The target is dihydropteroate synthase from Bacteroidota.

Target sequence: MIINCAGSLLHLKEPKIMGIVNLTPDSFYDGGKLCSEYKILQHIETLLNEGSDFIDIGGCSTRPGSKSVTEKEEIKRVIKPIRIIIKNFPNIRISIDTFRSEVARIAVEEGVIMINDISGGKFDKNMFPLLGKLKIPYVLNHMIGIPENMQKNTYYHENIITEINNFFSERIYYLKKYGIQDIILDPGFGFGKTLEQNFKLLKHLSLLGFQDYPILVGISRKSMIKFILKTSYEESLNATSIIHTIALLNGSKFLRVHDVKEAVECIKLVQYYKKIL

Starting binder: SKEQDKLEDQLAYLLYEVMRAFRDGDEEEAAEAIENLADFIKNSKLKQGKQEKAFLKEYEKYKKNPELAEKMEKALVKLTLAVFERIKERDKKN

Backbone model:
């Protein structure tokens, strides 16, 4: 299984790691915050040294009472950091976390090689046409569960696997009509899914994506782990590694993680285990 | 109208922030994003549809009794789907 990252072929024989980087509103906001810029670059350097294959960068989170961020403001908040990061790490593989096609277009001009859009193109009609021109991988997210009968049958309905595969089939059809080849499937653990649905999804990962598309799993430190074990966020690392191991055994090709070192250890052990006949 | 289209785009951004916070598993960030969403719906000139009103009702109950989080989240999912459909229909006209 191979994806084309802006003209560079990436073989997915070995699973890949996408490290999460959260920009803050003041990371590069007021020119005088050299300390914040240095901290972000130091954090990214740590993730790369630990073995992250990709870095996922999104727009800044808003604080309580903050106004919505316009497209123009989102560009300002993410593009300057991206330039600085690429200048300091020229071979870095960045995924831009945005729903706005214009943000994605400018980010790709700066050297971003992947788009991660949790709206699945539903918030911006120009996303799919743009992707057809860019020839870069797109992460197709399923983020919302079954809307009808959610009160009675949130986990029934054929099951969550069938519902997610129907969603992917529809969205892949449109992506392919625009000439988009490199599609990564994220089944969207957490939001809009019950605890049982999340674990069913984890158990049956290999049934997703028609087996023709790599599966990305983002389960790091999530409530589905904490609910079962009654651990805090800060104490969920061991449990996260256990769940990552299960996801890898069930065919995950990407792990989207907070803890890169531990995810690398999971991949190494699972890959060795799988080599044993 | 153009004013309502702009307010709808702002709503979409706030929903995106909520979804991102849930995807990343940050409960504090999710709570903040949901509060910002509710404040925007309540205090802006956005015309409130059925799903906006239903969400605000469940959110106000949730604020008084956090055990109602599941009902509030279900209303939030329905709101998100309604916004997807409104944007889809608006985009057909353009």
């Amino acid at each position: 299984m191979i994806i084309n990252c802006a003209g560079s072929l990436l073989h997915l024989k070995e699973p890949k790691i996408m490290g999460i980087v959260n920009l803050t509103p003041d990371s590069f906001y007021d020119g005088g915050k050299l300390c914040s810029e240095y901290k972000i670059l130091q954090h990214i350097e740590t993730l790369l040294n630990e073995g992250s294959d990709f870095i996922d960068i999104g727009g800044c989170s808003t604080r309580p009472g903050s106004k919505s961020v316009t497209e123009k403001e989102e560009i300002k908040r993410v593009i300057k950091p991206i330039r600085i990061i690429i200048k300091n790490f020229p071979n870095i593989r960045i995924s831009i976390d945005t729903f706005r096609s214009e943000v994605a277009r400018i980010a790709v001009e700066e050297g971003v090689i992947m788009i991660n859009d949790i709206s699945g193109g539903k918030f911006d009609k120009n996303m799919f046409p743009l992707l057809g021109k860019l020839k870069i991988p797109y992460v197709l997210n399923h983020m919302i569960g079954i809307p009808e009968n959610m009160q009675k049958n949130t986990y029934y309905h054929e099951n969550i696997i069938t519902e997610i595969n129907n969603f992917f089939s529809e969205r892949i059809y449109y992506l392919k009509k625009y000439g988009i080849q490199d599609i990564i499937l994220d089944p969207g653990f957490g939001f809009g899914k019950t605890l049982e649905q999340n674990f069913k999804l984890l158990k049956h990962l290999s049934l997703l994506g028609f087996q023709d598309y790599p599966i990305l799993v983002g389960i790091s430190r999530k409530s589905m782990i904490k609910f079962i074990l009654k651990t805090s966020y800060e104490e969920s690392l061991n449990a996260t590694s256990i769940i990552h191991t299960i996801a890898l055994l069930n065919g995950s090709k990407f792990l989207r993680v907070h803890d890169v070192k531990e995810a690398v250890e999971c991949i190494k052990l699972v890959q060795y285990y799988k080599k044993i006949l | 109208s153009k004013e309502q289209d702009k307010l709808e785009d702002q709503l979409a951004y706030l929903l995106y922030e909520v979804m991102r916070a849930f995807r990343d598993g940050d409960e504090e960030e999710a709570a903040e994003a949901i509060e910002n969403l509710a404040d925007f719906i309540k205090n802006s000139k956005l015309k409130q549809g059925k799903q906006e009103k239903a969400f605000l009702k469940e959110y106000e109950k949730y604020k008084k009794n956090p055990e109602l989080a599941e009902k509030m989240e279900k209303a939030l999912v329905k709101l998100t789907l309604a916004v997807f459909e409104r944007i889809k229909e608006r985009d057909k006209k353009n």

All structures and changes in binding here are computed predictions, not measurements.

## Trial 1

The Gln10Tyr, Arg23Trp and Glu32Ile variant is compared with the starting binder, and its predicted binding is far worse. On binder helix 1, Trp23 packs widely but cannot keep arginine's salt bridge to target Asp97. Binder Tyr10 loses a hydrogen bond to target Ser68, and Ile32, on binder helix 2, leaves target Pro64. The lost charge pair is a plausible cause. The starting binder remains the running best.

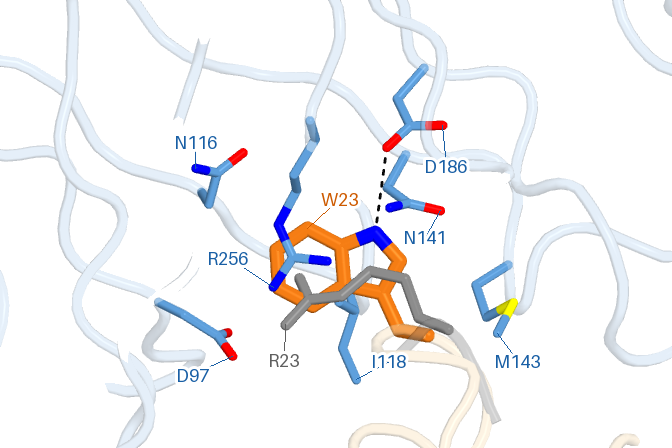
Arg23Trp near target Asp97, Asp186 and Arg256, with the old side chain gray, the new one orange and target residues blue. Each close-up shows one of several predicted models, with close polar atoms joined by dashes; the text counts only contacts that most of the models share.

## Trial 2

Adding Glu17Asp, Arg20Trp and Lys74Ile is expected to make binding far weaker, so they are dropped. Binder Trp20 packs against target Cys60, Asp97 and Ile118, while binder Tyr16 loses its hydrogen bond to that aspartate. The bulky ring may crowd this polar spot. Binder Asp17 meets target Thr62, and position 74 makes no lasting contact either way.

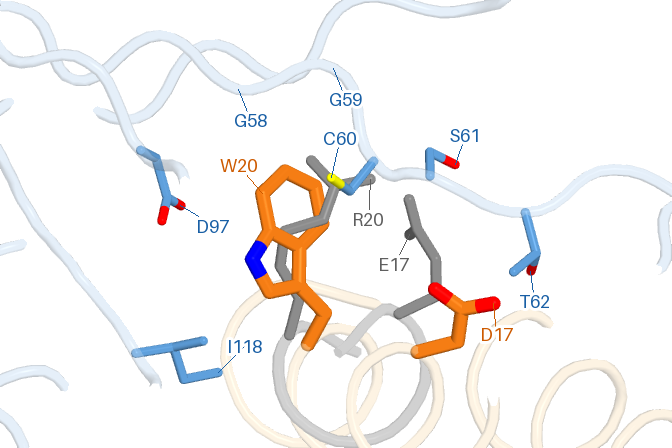
Arg20Trp and Glu17Asp near target Cys60, Thr62, Asp97 and Ile118.

## Trial 3

Following Leu15Glu, Tyr16Phe and Asp91Asn, predicted binding is essentially unaltered. Without a hydroxyl, binder Phe16 loses hydrogen bonds to target Asp97 and Thr98 but still rests on target Phe99 and Ile118, suggesting that the ring matters more. Binder Glu15 and Asn91 contact target Phe123 and Lys125, respectively. The running best stands.

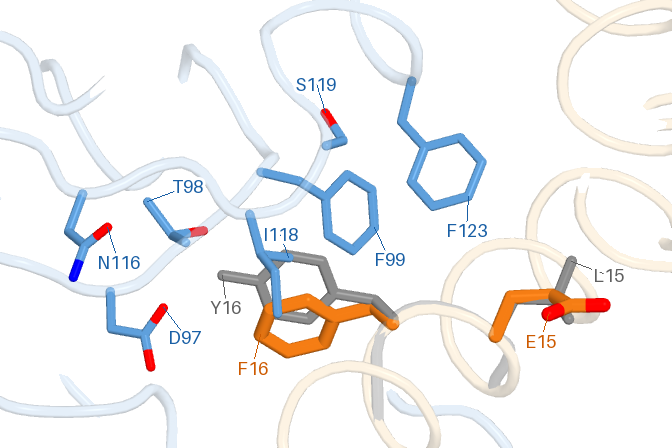
Tyr16Phe and Leu15Glu near target Asp97, Phe99, Ile118 and Phe123.

## Trial 4

Set against the running best, the Gln10Arg, Glu17Gly, Phe84Gly and Ile87Gln variant is predicted to bind worse. On binder helix 4, Phe84 and Ile87 together cover target Lys122 and Phe123, which their replacements hardly reach. Lost packing and two helix-loosening glycines may outweigh a new salt bridge from binder Asp9 to target Arg100. Nothing is kept.

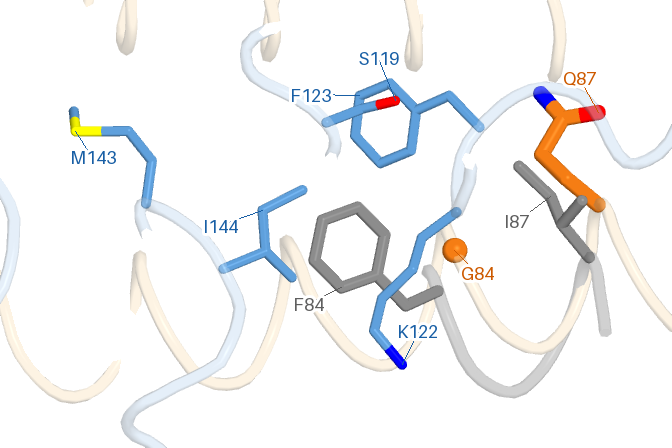
Phe84Gly and Ile87Gln near target Lys122 and Phe123.

## Trial 5

Introducing Leu15Tyr, Arg23Asp and Glu27Tyr is predicted to weaken binding greatly, and all are discarded. The variant cannot be placed reliably on the target, so its contacts are unknown. In the running best, binder Arg23 pairs with target Asp97, and binder Glu27 with target Lys226. Neither replacement can form these salt bridges, and the new aspartate might repel the target's.

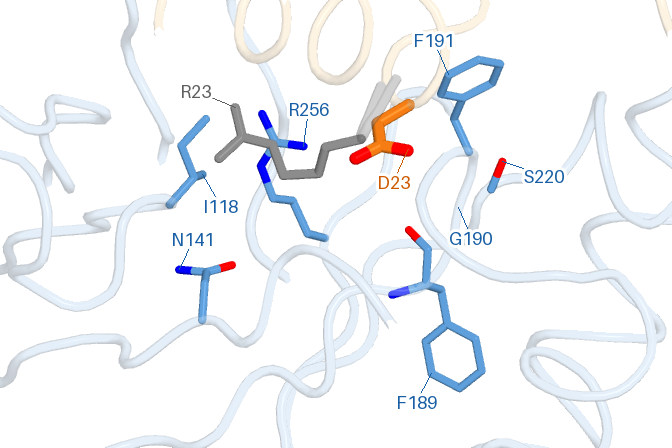
Arg23Asp with target Ile118, Phe191 and Arg256.

## Trial 6

After Leu14Ile, Asp24His and Asp91Glu, computed binding is sharply reduced. On binder helix 1, His24 hydrogen-bonds to target Asn22 but gives up aspartate's salt bridge to target Arg256, probably a poor exchange. The other swaps lose contact with target Ser68 and Lys125 and may share the blame. The running best is unchanged.

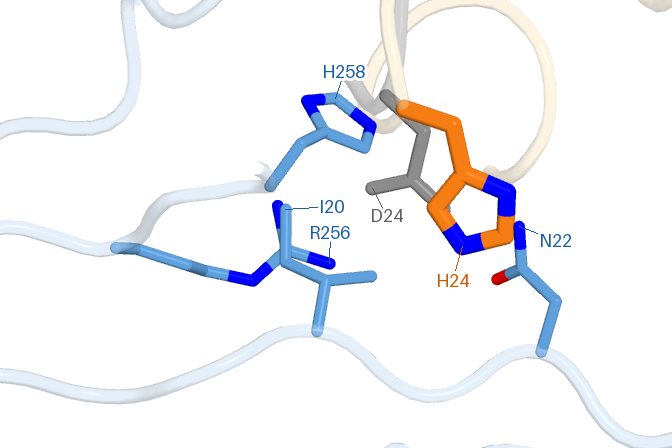
Asp24His near target Asn22, Arg256 and His258.

## Trial 7

The Glu32Ala, Glu35Lys and Phe84Tyr variant is predicted to bind better than the running best, and replaces it. Binder Ala32 keeps its contact with target Pro64 and adds neighbouring Arg63, while binder Lys35 makes no stable contact. Binder Tyr84 stays against target Lys122 but loses target Phe123. These small shifts do not clearly explain the gain.

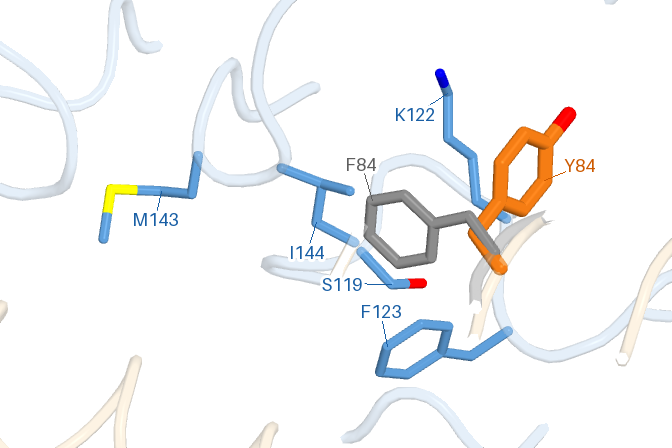
Phe84Tyr near target Ser119, Lys122 and Phe123.

## Trial 8

Adding Glu8Leu, Arg20Lys and Glu29Gln is expected to make binding tighter, and all are carried forward. On binder helix 2, Gln29 settles against target loop residues Ser61 and Thr62, which glutamate only grazes, and hydrogen-bonds to the latter's backbone. Binder Asp9 also gains a salt bridge to target Arg100. These gains may offset binder position 20 losing its bridge to target Asp97. Binder Leu8 has no consistent target partner.

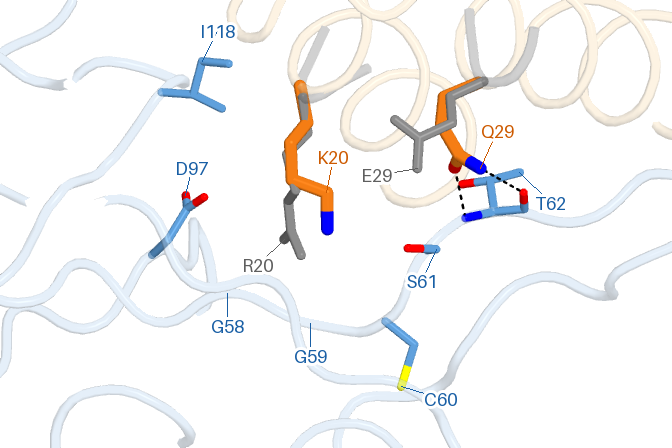
Arg20Lys and Glu29Gln near target Ser61, Thr62 and Asp97.

## Trial 9

Following Ala12Val, Lys20Arg, Arg23Lys and Arg90Tyr, modelled binding is about the same, so the running best stays. Binder Lys23 preserves the salt bridge to target Asp97, suggesting that either positive side chain serves there. Binder Val12 adds contact with target Phe99, while binder Gln29 loses its hydrogen bond to target Thr62.

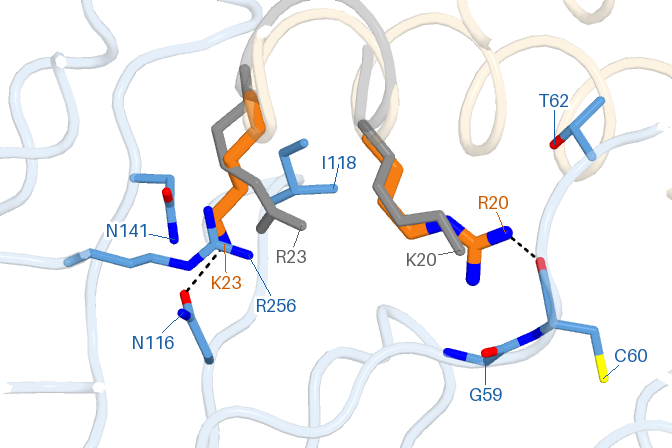
Arg23Lys and Lys20Arg near target Asn116, Ile118 and Arg256.

## Trial 10

The Lys20Arg, Phe22Tyr, Gln29Glu and Ala32Glu variant is weighed against the running best, and its predicted binding is about equivalent. Binder Arg20 regains the salt bridge to target Asp97, binder Glu29 still bonds to target Thr62, and binder Tyr22 keeps a ring on target Phe191. Three of these swaps restore starting residues without a net cost, which cautions against crediting those positions for the earlier gains. None is adopted.

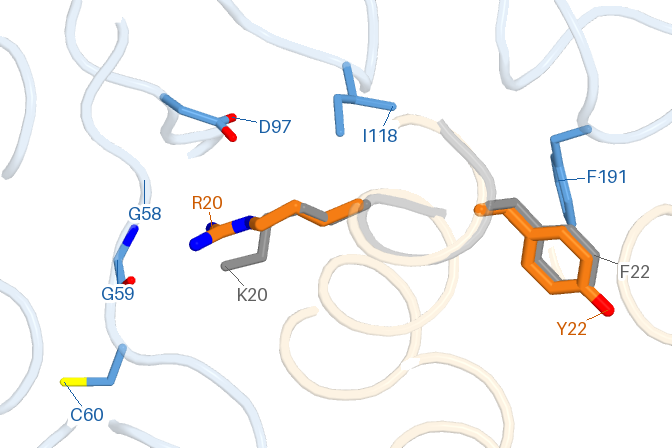
Lys20Arg and Phe22Tyr near target Asp97, Ile118 and Phe191.

## Trial 11

Giving the binder Phe22Tyr, Thr80Val, Val83Ala and Ile87Val is predicted to tighten binding, making this the running best. On binder helix 4, Ala83 newly joins Val87 against target Phe123, and binder Val80 offers target Ile144 a wholly nonpolar side chain. Binder Tyr22 still meets target Phe191. Smaller, nonpolar residues may seat helix 4 more snugly, though no swap is tested alone.

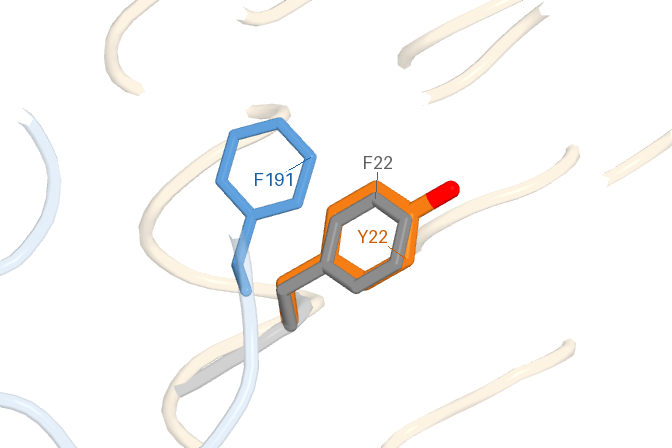
Phe22Tyr beside target Phe191.

## Trial 12

With Asp24His, Ala33Gln and Val87Glu, predicted binding is reduced. Binder His24 again forfeits the salt bridge to target Arg256, and binder Glu87 puts a charge against nonpolar target Phe123. A new hydrogen bond from binder Gln33 to the backbone of target Thr62 apparently cannot compensate. The swaps are dropped.

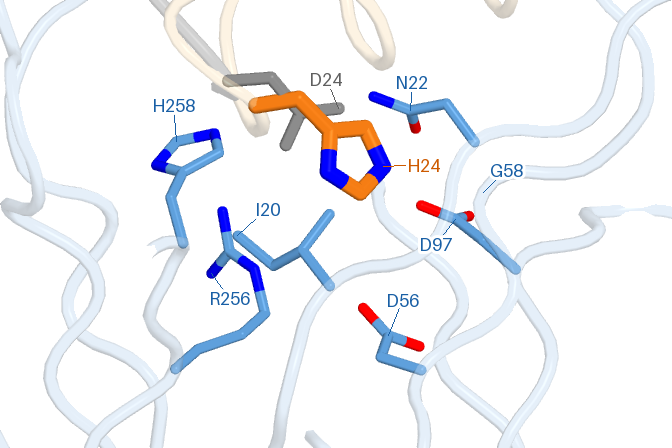
Asp24His near target Gly58, Arg256 and His258.

## Trial 13

Compared with the running best, the Tyr13Trp, Lys20Arg and Tyr84Phe variant has similar computed binding and is not kept. Binder Trp13 covers target Ser68, Val69 and Phe99 as tyrosine does, and binder Phe84 holds on to target Ser119, Lys122 and Phe123. Both sites seem to accept another aromatic ring. Binder Arg20 again bridges to target Asp97 without an overall gain.

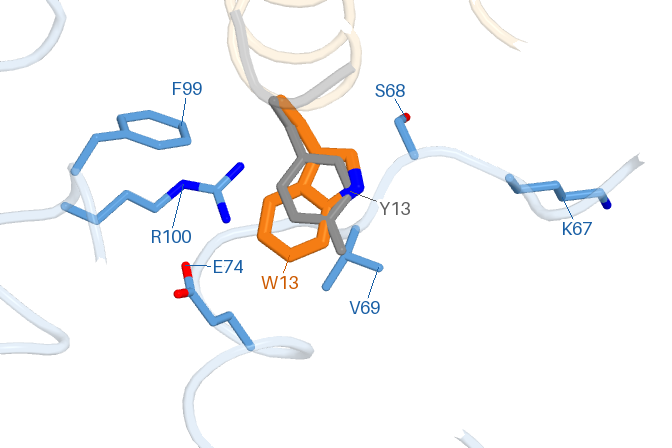
Tyr13Trp near target Ser68, Val69, Glu74 and Phe99.

## Trial 14

Adding Tyr16Lys, Val77Ala and Val80Gly is expected to make binding weaker. Binder Lys16 still touches target Phe99 and Ile118 but lacks tyrosine's broader packing and hydrogen bonds. On binder helix 4, Ala77 and Gly80 scarcely reach target Phe191 and Ile144, respectively. Thinner packing on both helices probably accounts for the loss, and the running best stands.

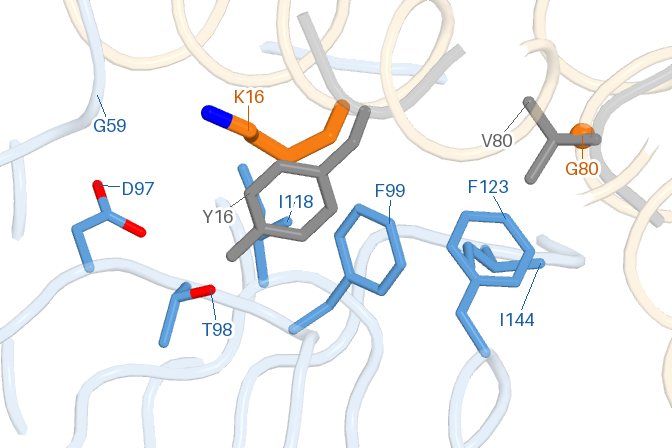
Tyr16Lys and Val80Gly near target Phe99, Ile118 and Ile144.

## Trial 15

Following Ala12Val, Met19Leu, Asp24Leu and Ala83Trp, modelled binding falls steeply. Binder Leu24 touches target Asn22 but cannot pair with target Arg256, and the large binder Trp83 loses alanine's contact with target Phe123. Binder Val12 and Leu19 keep their nonpolar partners, so they seem less likely causes. Nothing is carried forward.

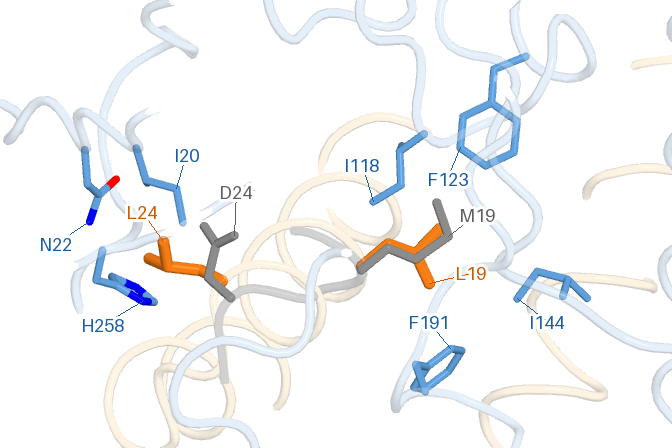
Met19Leu and Asp24Leu near target Asn22, Ile118 and Phe191.

## Trial 16

The Tyr13Gln, Tyr16Lys and Tyr22Ile variant is predicted to bind worse than the running best, which stays. Binder Gln13 hydrogen-bonds to target Arg100, binder Lys16 forms a salt bridge with target Asp97, and binder Ile22 remains on target Phe191. Positions 13 and 16 both pack less widely, however, suggesting that new polar bonds cannot replace the rings of helix 1.

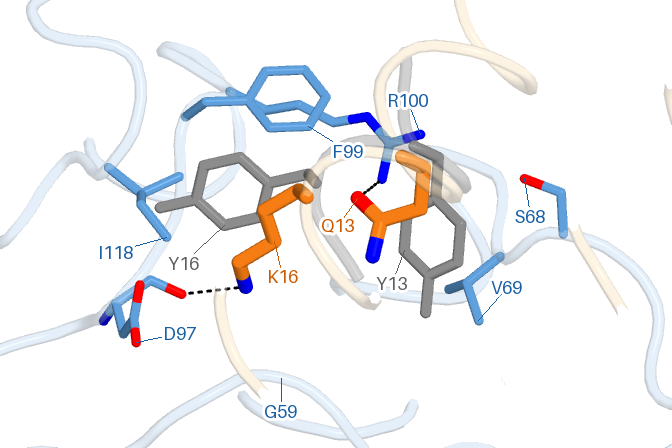
Tyr16Lys and Tyr13Gln near target Asp97, Phe99 and Arg100.

## Trial 17

Introducing Asp24Leu, Glu73Leu and Arg90Met is expected to weaken binding, and they are not kept. Binder positions 73 and 90 have little or no target contact before or after. The likeliest cause is therefore binder Leu24, which again trades the salt bridge to target Arg256 for contact with target Asn22.

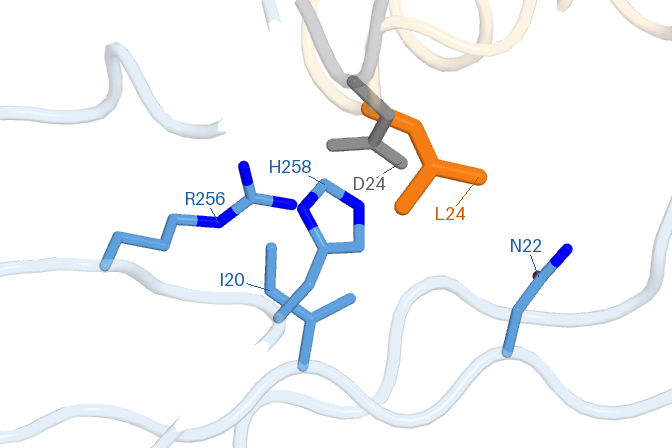
Asp24Leu near target Asn22, Arg256 and His258.

## The final design

The overall best comes from trial 11 and is predicted to bind far better than the starting binder, with a confidently modelled interface. It carries Glu8Leu, Arg20Lys, Phe22Tyr, Glu29Gln, Glu32Ala, Glu35Lys, Thr80Val, Val83Ala, Phe84Tyr and Ile87Val.

Final binder: SKEQDKLLDQLAYLLYEVMKAYRDGDEEQAAAAIKNLADFIKNSKLKQGKQEKAFLKEYEKYKKNPELAEKMEKALVKLVLAAYERVKERDKKN

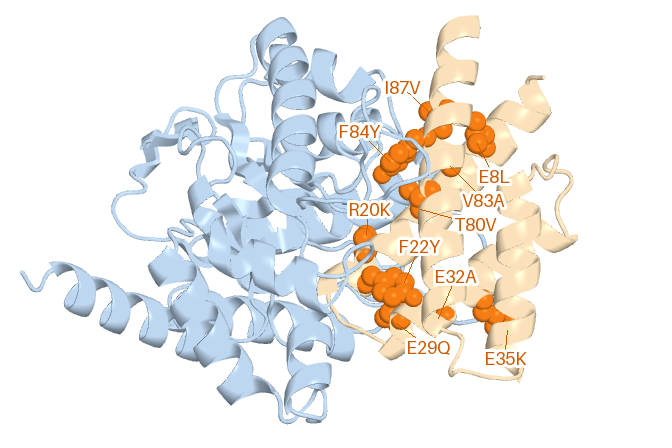
The final complex, with the target pale blue, the binder pale orange and side chains that differ from the start as orange spheres.

## What this target wants

Because the swaps come in groups, preferences at single positions are inferred. On binder helix 1, the predictions favor arginine or lysine at 23, facing target Asp97, and aspartate at 24, facing target Arg256. Every variant lacking either charge fares worse. They also favor aromatic rings at 13 and 16 over target Phe99 and its neighbours, and accept phenylalanine or tyrosine at 22 against target Phe191.

On binder helix 4, they favor compact nonpolar side chains at 77, 80, 83 and 87 and a ring at 84, together covering target Phe123, Ile144 and Phe191. Binder helix 2 follows the target loop from Ser61 to Ser66, where glutamine or glutamate at binder position 29 can bond to the backbone.

The predictions argue against removing the charges at binder positions 23 and 24, and against tryptophan at 20 or 83, lysine at 16, glycine at 80 or 84, and polar side chains at 87.